Scientist: How does a binder grip a surface where acidic side chains crowd around aromatic rings and a few positive charges? It has to cover the greasy parts without stranding a charge. Here a nanobody, numbered sequentially along its chain, faces such a site on a bacterial DUF433 domain-containing protein.

The target: MKPEQEEPLVVRDSDILGGIPVFAGTRVPVKTLTDYLEKGHPLDDFLDDFPTVRRAQAQRVLALLGQKLVEQIAA

The starting binder: QLQLVESGGGLVQAGGSLRLSCTASGSSNLMGWFRQGPGKEREFVAYITRSAGIPYYADSVKGRFTISRDNAKNTLYLQMNSLKSEDTAVYYCAALADDGRTADVWGKGTRVTVSS

Modelled complex:
């Protein structure tokens, strides 16, 4: 059986913006994080404005995005 | 409990400008404006984030409306320029959930009428 570390990183809920991916335990779209960074705002600006998102969640999402890009190029 | 009170609505000629204010009894992270025109559902207008002050607008108002906030005064503003008759509505201040679209608290609204 899986230990207590089975919490999802990102979820979809049809009652939240029609089911777009949000950080688990929040109503914050993952896209909001990438929008902040694309506009030149540091991660801390995002976390200050969306305090329901924990730093670890945001960092894990960013790591996963980078890993996925690298995996696709290596294929 | 958080209370929101809008002001600044009125009658204005098309092409004119109007500035709405919303005084909050406490702080909130995301705050925004919605509006409800005659015979229409309430629609999103704009929201602004607390610390970075990053505005987000509905397409119908981009370039004409400017949202801002003064966190020291717990006051939210909406500067409305180049007003059109289709901007006629009751404008509502809202404290928003983290999705920027779901209101946790509504103000009672302020009426804006744009005459042609």
């Amino acid at each position: 059986m899986k230990p207590e570390q089975e919490e999802p990183l990102v979820v979809r809920d049809s009652d939240i913006l029609g089911g777009i991916p949000v950080f688990a335990g929040t109503r914050v779209p993952v896209k909001t994080l990438t929008d902040y960074l694309e506009k030149g705002h540091p991660l801390d600006d995002f976390l200050d404005d969306f305090p329901t998102v924990r730093r670890a969640q945001a960092q894990r999402v960013l790591a996963l995005l980078g890993q996925k890009l690298v995996e696709q190029i290596a294929a | 409990q958080l209370q929101l009170v809008e002001s600044g609505g009125g009658l204005v000629q098309a092409g004119g400008s109007l500035r709405l204010s919303c005084t909050a009894s406490g702080s909130s992270n995301l705050m925004g404006w919605f509006r409800q025109g005659p015979g229409k559902e309430r629609e999103f207008v704009a929201y602004i984030t607390r610390s970075a002050g990053i505005p987000y607008y509905a397409d119908s108002v981009k370039g004409r409306f400017t949202i801002s906030r003064d966190n020291a005064k717990n006051t939210l503003y909406l500067q409305m320029n180049s007003l059109k008759s289709e901007d006629t509505a009751v404008y509502y201040c809202a404290a928003l959930a983290d999705d920027g679209r779901t209101a946790d608290v509504w103000g009672k609204g302020t009426r804006v009428t744009v005459s042609s």

Colleague: Every structure and outcome here is computed, not measured. Each step is compared with the reference, the best design so far.

Scientist: Binder I54 rests against target Y36 and H41, while binder D104 has no steady contact. With I54R and D104L, would the binder hold more firmly?

Colleague: No, far less firmly, by prediction, and no reliable pose emerges. Arginine may suit that aromatic patch poorly, but either replacement could be responsible.

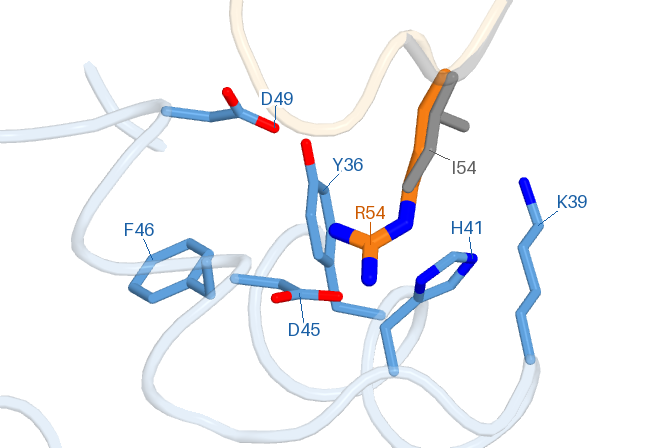
I54R overlaid on the reference pose near target Y36 and H41, with the old side chain gray, the new one orange and target residues blue. Only one of the repeated predictions is pictured each time, with dashes for its possible hydrogen bonds; the text goes by what most predictions agree on, which may be fewer bonds.

Scientist: Binder S51 makes a backbone hydrogen bond to target D49. Binder D98 touches target V28 and F50 and hydrogen-bonds to T52. S51R with D98E: keep, cut or indifferent?

Colleague: Keep; predicted binding improves greatly, and this becomes the reference. R51 retains the backbone bond, lies against target D45 and D48, and forms a salt bridge with D45. E98 keeps the old contacts and adds packing against T52. Binder N29 and Y56 gain hydrogen bonds to the target's D49 backbone and D35, respectively. Matching charge and longer reach may both help, though their shares cannot be separated.

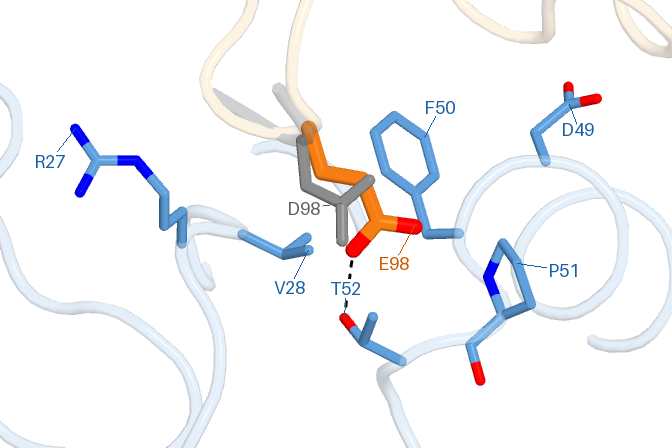
D98E beside target V28, F50 and T52.

Scientist: Binder A97 has no steady target contact. Is A97F better, worse or the same?

Colleague: Far worse, as modelled. The ring finds no partner either. Binder E98 gains contacts with target R27, but binder R51 loses its bridge to D45, so the bulk may disturb the interface indirectly.

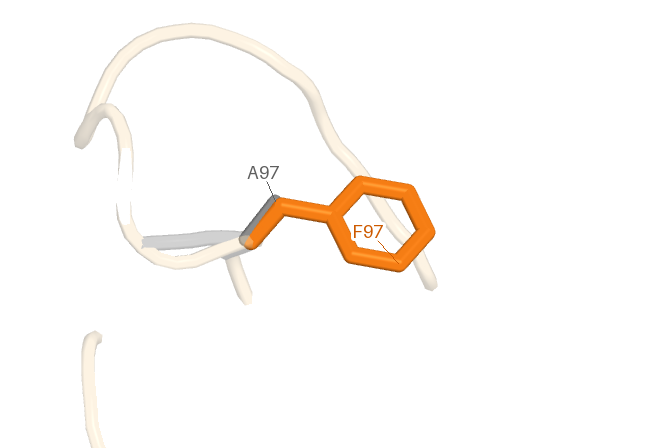
A97F, with no target residue close enough to draw.

Scientist: Binder T49 hydrogen-bonds to target Y36 and nestles against it and F50. Would T49K tighten the grip?

Colleague: No, the predicted grip is much weaker, with no dependable pose. A long, charged lysine probably cannot fit where a small hydroxyl meets two rings.

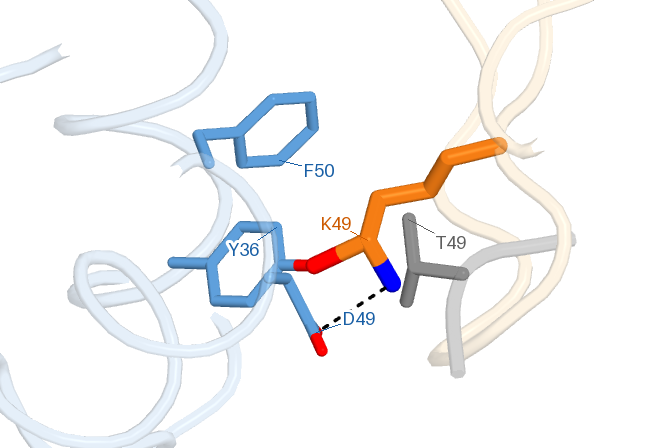
T49K beside target Y36, D49 and F50.

Scientist: Binder R50 forms a salt bridge with target D48. Your call on R50N?

Colleague: Cut; computed binding worsens. Asparagine only grazes target D49, and binder R51 loses D45, although binder D99 gains a backbone bond with target R27. This acidic stretch seems to favor positive charge.

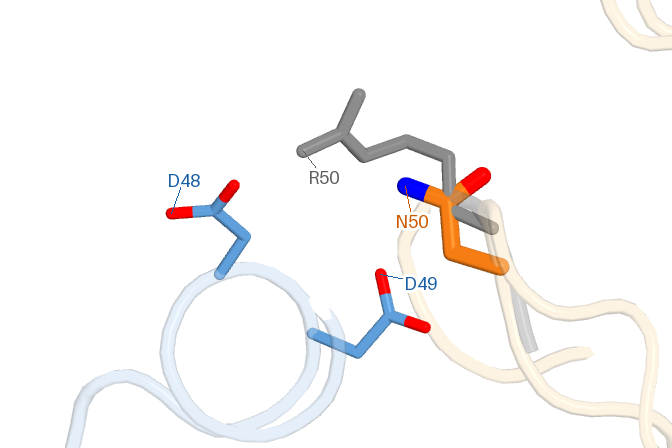
R50N near target D48 and D49.

Scientist: Binder A52 touches target Y36 and H41, and its backbone bonds to D49. Binder T102 hydrogen-bonds to target R27. How does A52E with T102Y compare?

Colleague: It is predicted to be far worse. E52 hydrogen-bonds to H41, Y102 has no steady contact, and the pose shifts. New contacts form, but the bonds from binder T49 to Y36 and binder R51 to D49 disappear. Either acid near acid or the bulky tyrosine could be the cause.

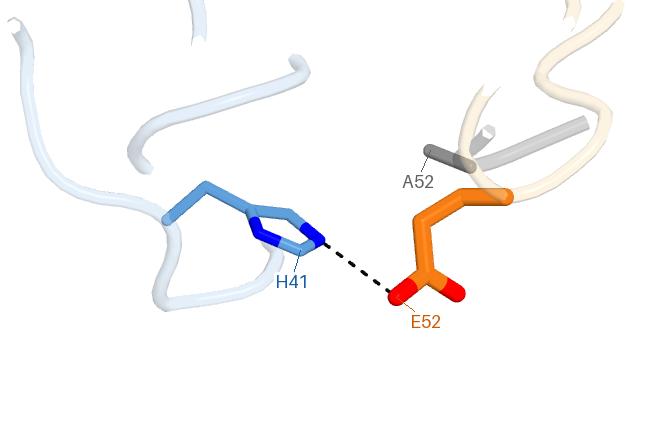
A52E near target H41, with the old binder overlaid on the new pose.

Scientist: Binder A103 makes no lasting contact. Would A103P make the hold firmer?

Colleague: No, much looser in the prediction. Proline makes no steady contact either, so contacts don't explain this. It may constrain the loop's backbone unfavorably.

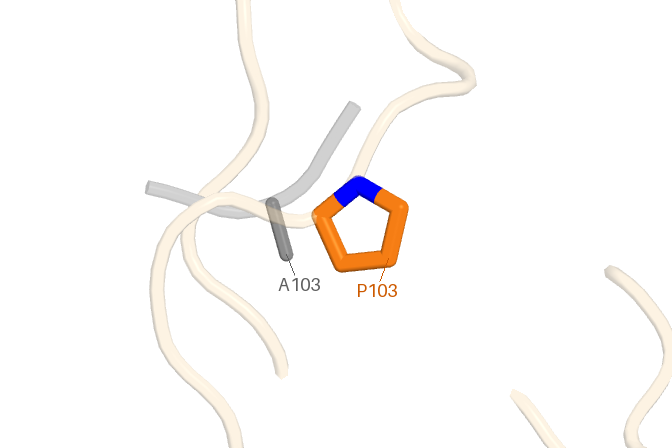
A103P, with no target residue close enough to draw.

Scientist: In the reference, binder I54 lies against target Y36, K39 and H41. Keep or cut I54A?

Colleague: Cut; expected binding drops sharply, and the pose is uncertain. A lone methyl probably covers too little of that patch.

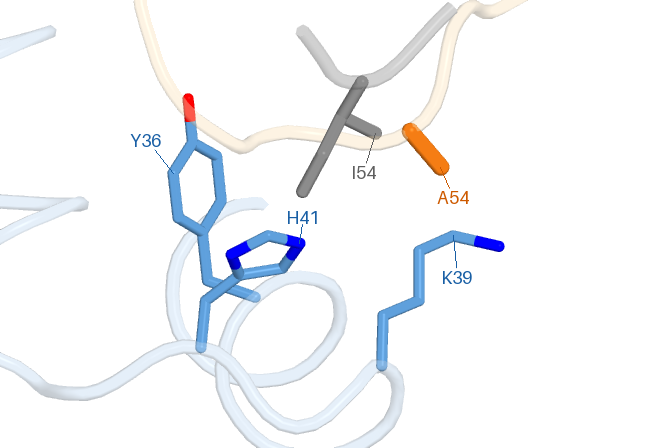
I54A overlaid on the reference pose near target Y36, K39 and H41.

Scientist: Binder A52 sits against target Y36 and H41, and binder Y56 touches and hydrogen-bonds to target D35. Is A52V with Y56N better, worse or the same?

Colleague: Worse, by computation. V52 keeps both neighbors and reaches target D45, but lacks alanine's backbone bond to D49. N56 loses D35, and binder I54 slips off target K39. Either replacement could account for the decline.

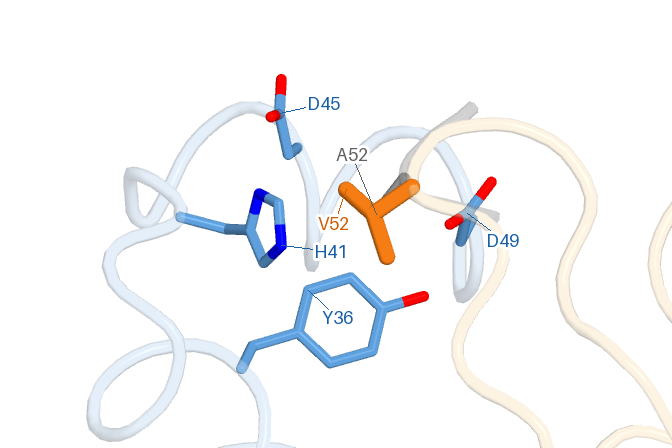
A52V among target Y36, H41, D45 and D49.

Scientist: Binder D99 touches target L17 and forms a salt bridge with R27. Would D99L hold on more firmly?

Colleague: No, it is predicted to hold far less firmly, without a settled pose. Leucine might suit L17, but it cannot pair with arginine's charge, which likely matters more.

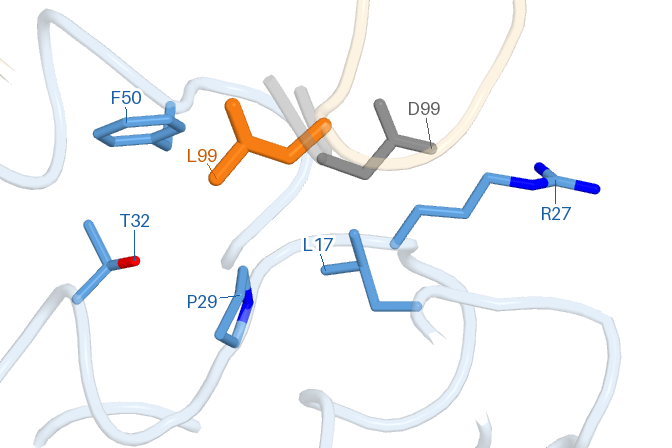
D99L near target L17 and R27.

Scientist: Binder E98 meets target V28, F50 and T52, while binder T102 bonds to target R27. What is the call on E98V with T102E?

Colleague: Cut; modelled binding worsens greatly, and no pose is trustworthy. Valine's side chain cannot hydrogen-bond to T52, but this pair doesn't isolate that loss.

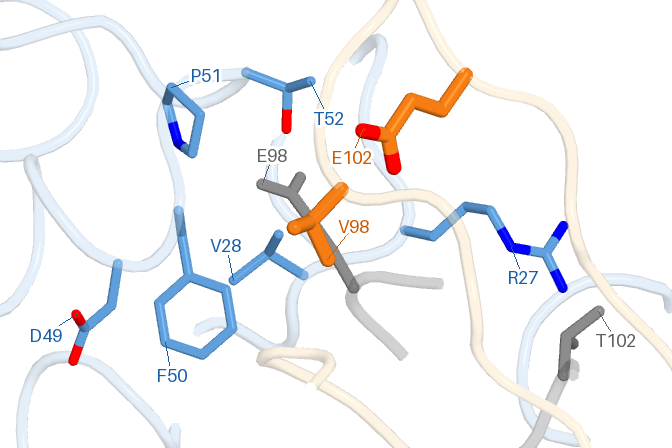
E98V and T102E with target R27, V28, F50 and T52.

Scientist: And T102E alone, replacing that same partner of target R27: better, worse or the same?

Colleague: Far worse in the prediction. Despite its opposite charge, glutamate makes no steady contact with R27. The pose shifts, and binder L30, T49 and R51 lose contacts while others form. Threonine's compact shape may be what fits. Since this replacement suffices for a large loss, E98V's own effect stays unknown.

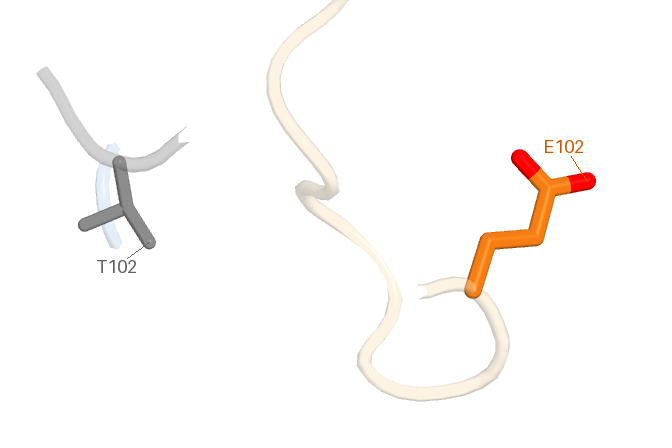
T102E, with the old binder overlaid on the new pose and no target residue close enough to draw.

Scientist: Binder R51 bridges to target D45, and binder D99 to target R27. Would R51S with D99Q grip more tightly?

Colleague: No, the computed grip is far weaker, with no clear pose. Both replacements remove a charge used in a salt bridge, a plausible cause that cannot be divided between them.

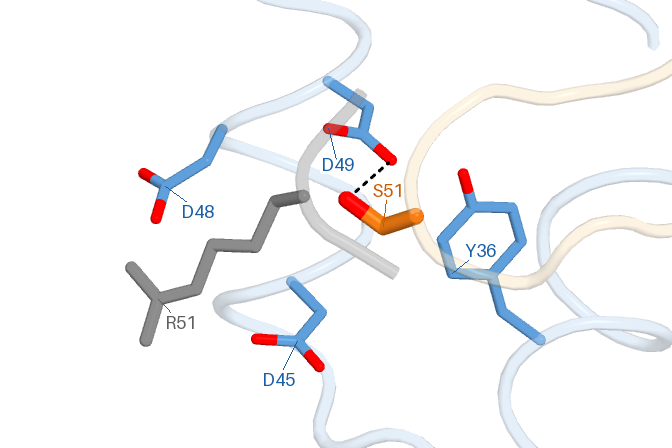
R51S near target D45, D48 and D49.

Scientist: Take binder D99 alone, against target L17 and R27. D99Y: keep, cut or indifferent?

Colleague: Cut; predicted binding falls steeply, and the binder cannot be placed reliably. Leucine, glutamine and tyrosine all lack the negative charge, which suggests that R27 wants an acid here.

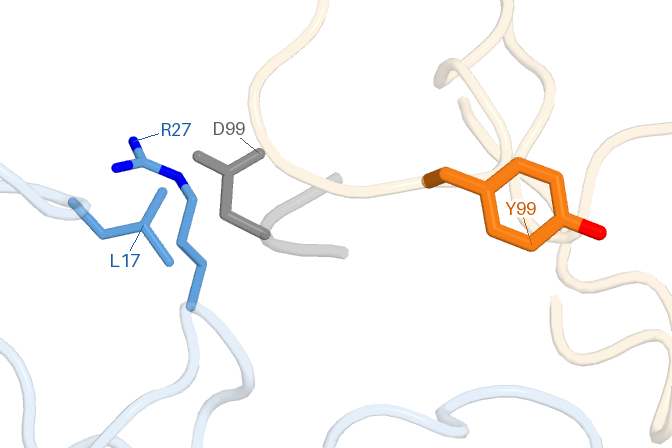
D99Y overlaid on the reference pose near target L17 and R27.

Scientist: Binder R50 pairs with target D48, and binder T102 with target R27. How does R50Y with T102L compare?

Colleague: Much worse, as computed, and the pose is unresolved. Giving up a salt bridge, a hydrogen bond or both could explain it.

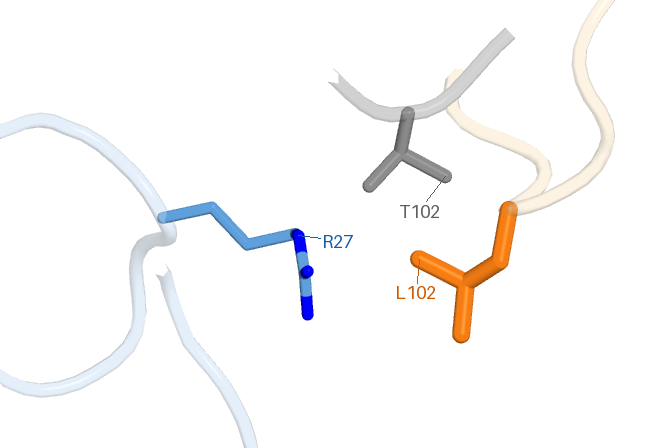
T102L overlaid on the reference pose near target R27.

Scientist: Binder I54 covers target Y36, K39 and H41. With I54M, would the binder hold more firmly?

Colleague: Yes, more firmly, by prediction, and it becomes the reference. Methionine keeps Y36 and K39 and trades H41 for D35, while binder R50 gains a backbone bond to target D49. A flexible, uncharged chain may follow this surface better, offering the coverage alanine lacks without arginine's charge.

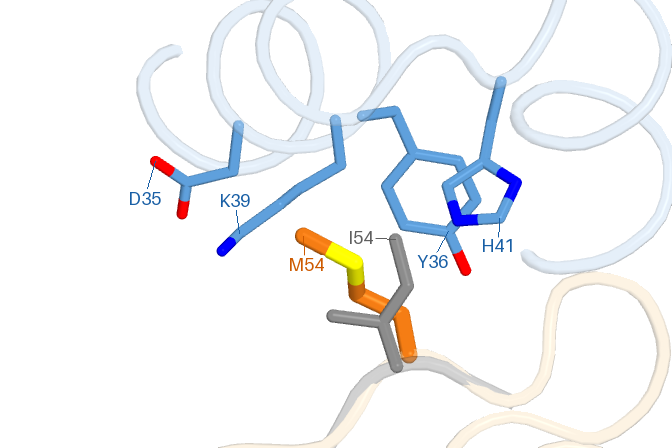
I54M among target D35, Y36, K39 and H41.

Scientist: Which design is best overall?

Colleague: The one carrying S51R, D98E and I54M. It is predicted to bind far better than the start, with a confidently modelled interface.

Its sequence: QLQLVESGGGLVQAGGSLRLSCTASGSSNLMGWFRQGPGKEREFVAYITRRAGMPYYADSVKGRFTISRDNAKNTLYLQMNSLKSEDTAVYYCAALAEDGRTADVWGKGTRVTVSS

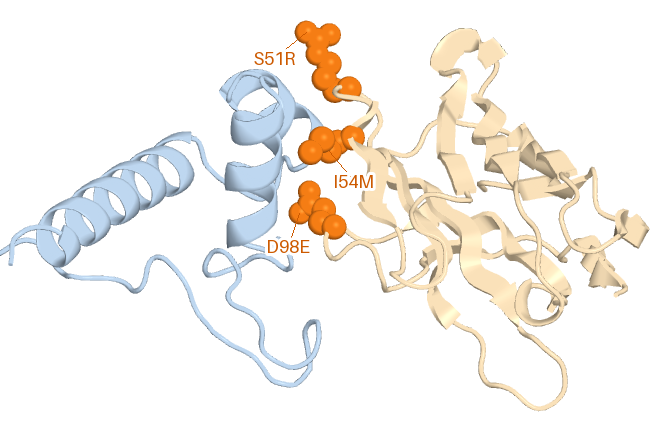
The whole final complex, with the target pale blue, the binder pale orange and side chains that differ from the start as orange spheres.

Scientist: So what does this target want from a binder?

Colleague: The predictions favor arginines at binder positions 50 and 51, facing target D45, D48 and D49. In the final model, R51 makes the salt bridges to D45 and D48, and both backbones bond to D49. Around target Y36, they favor the binder's small T49 and A52 and a sizeable nonpolar residue at 54, with methionine the best tried. Binder Y56 reaches target D35, though neither it nor A52 is tested alone.

Along the target's loops, they favor binder E98 against V28, F50 and T52, with the caveat that it arrives together with R51. Target R27 is best served by aspartate at binder position 99 and threonine at 102. They disfavor removing the paired charges, putting lysine at 49, shrinking 54, or introducing a bulky ring at 97 or proline at 103, even though those two positions make no steady contact with the target.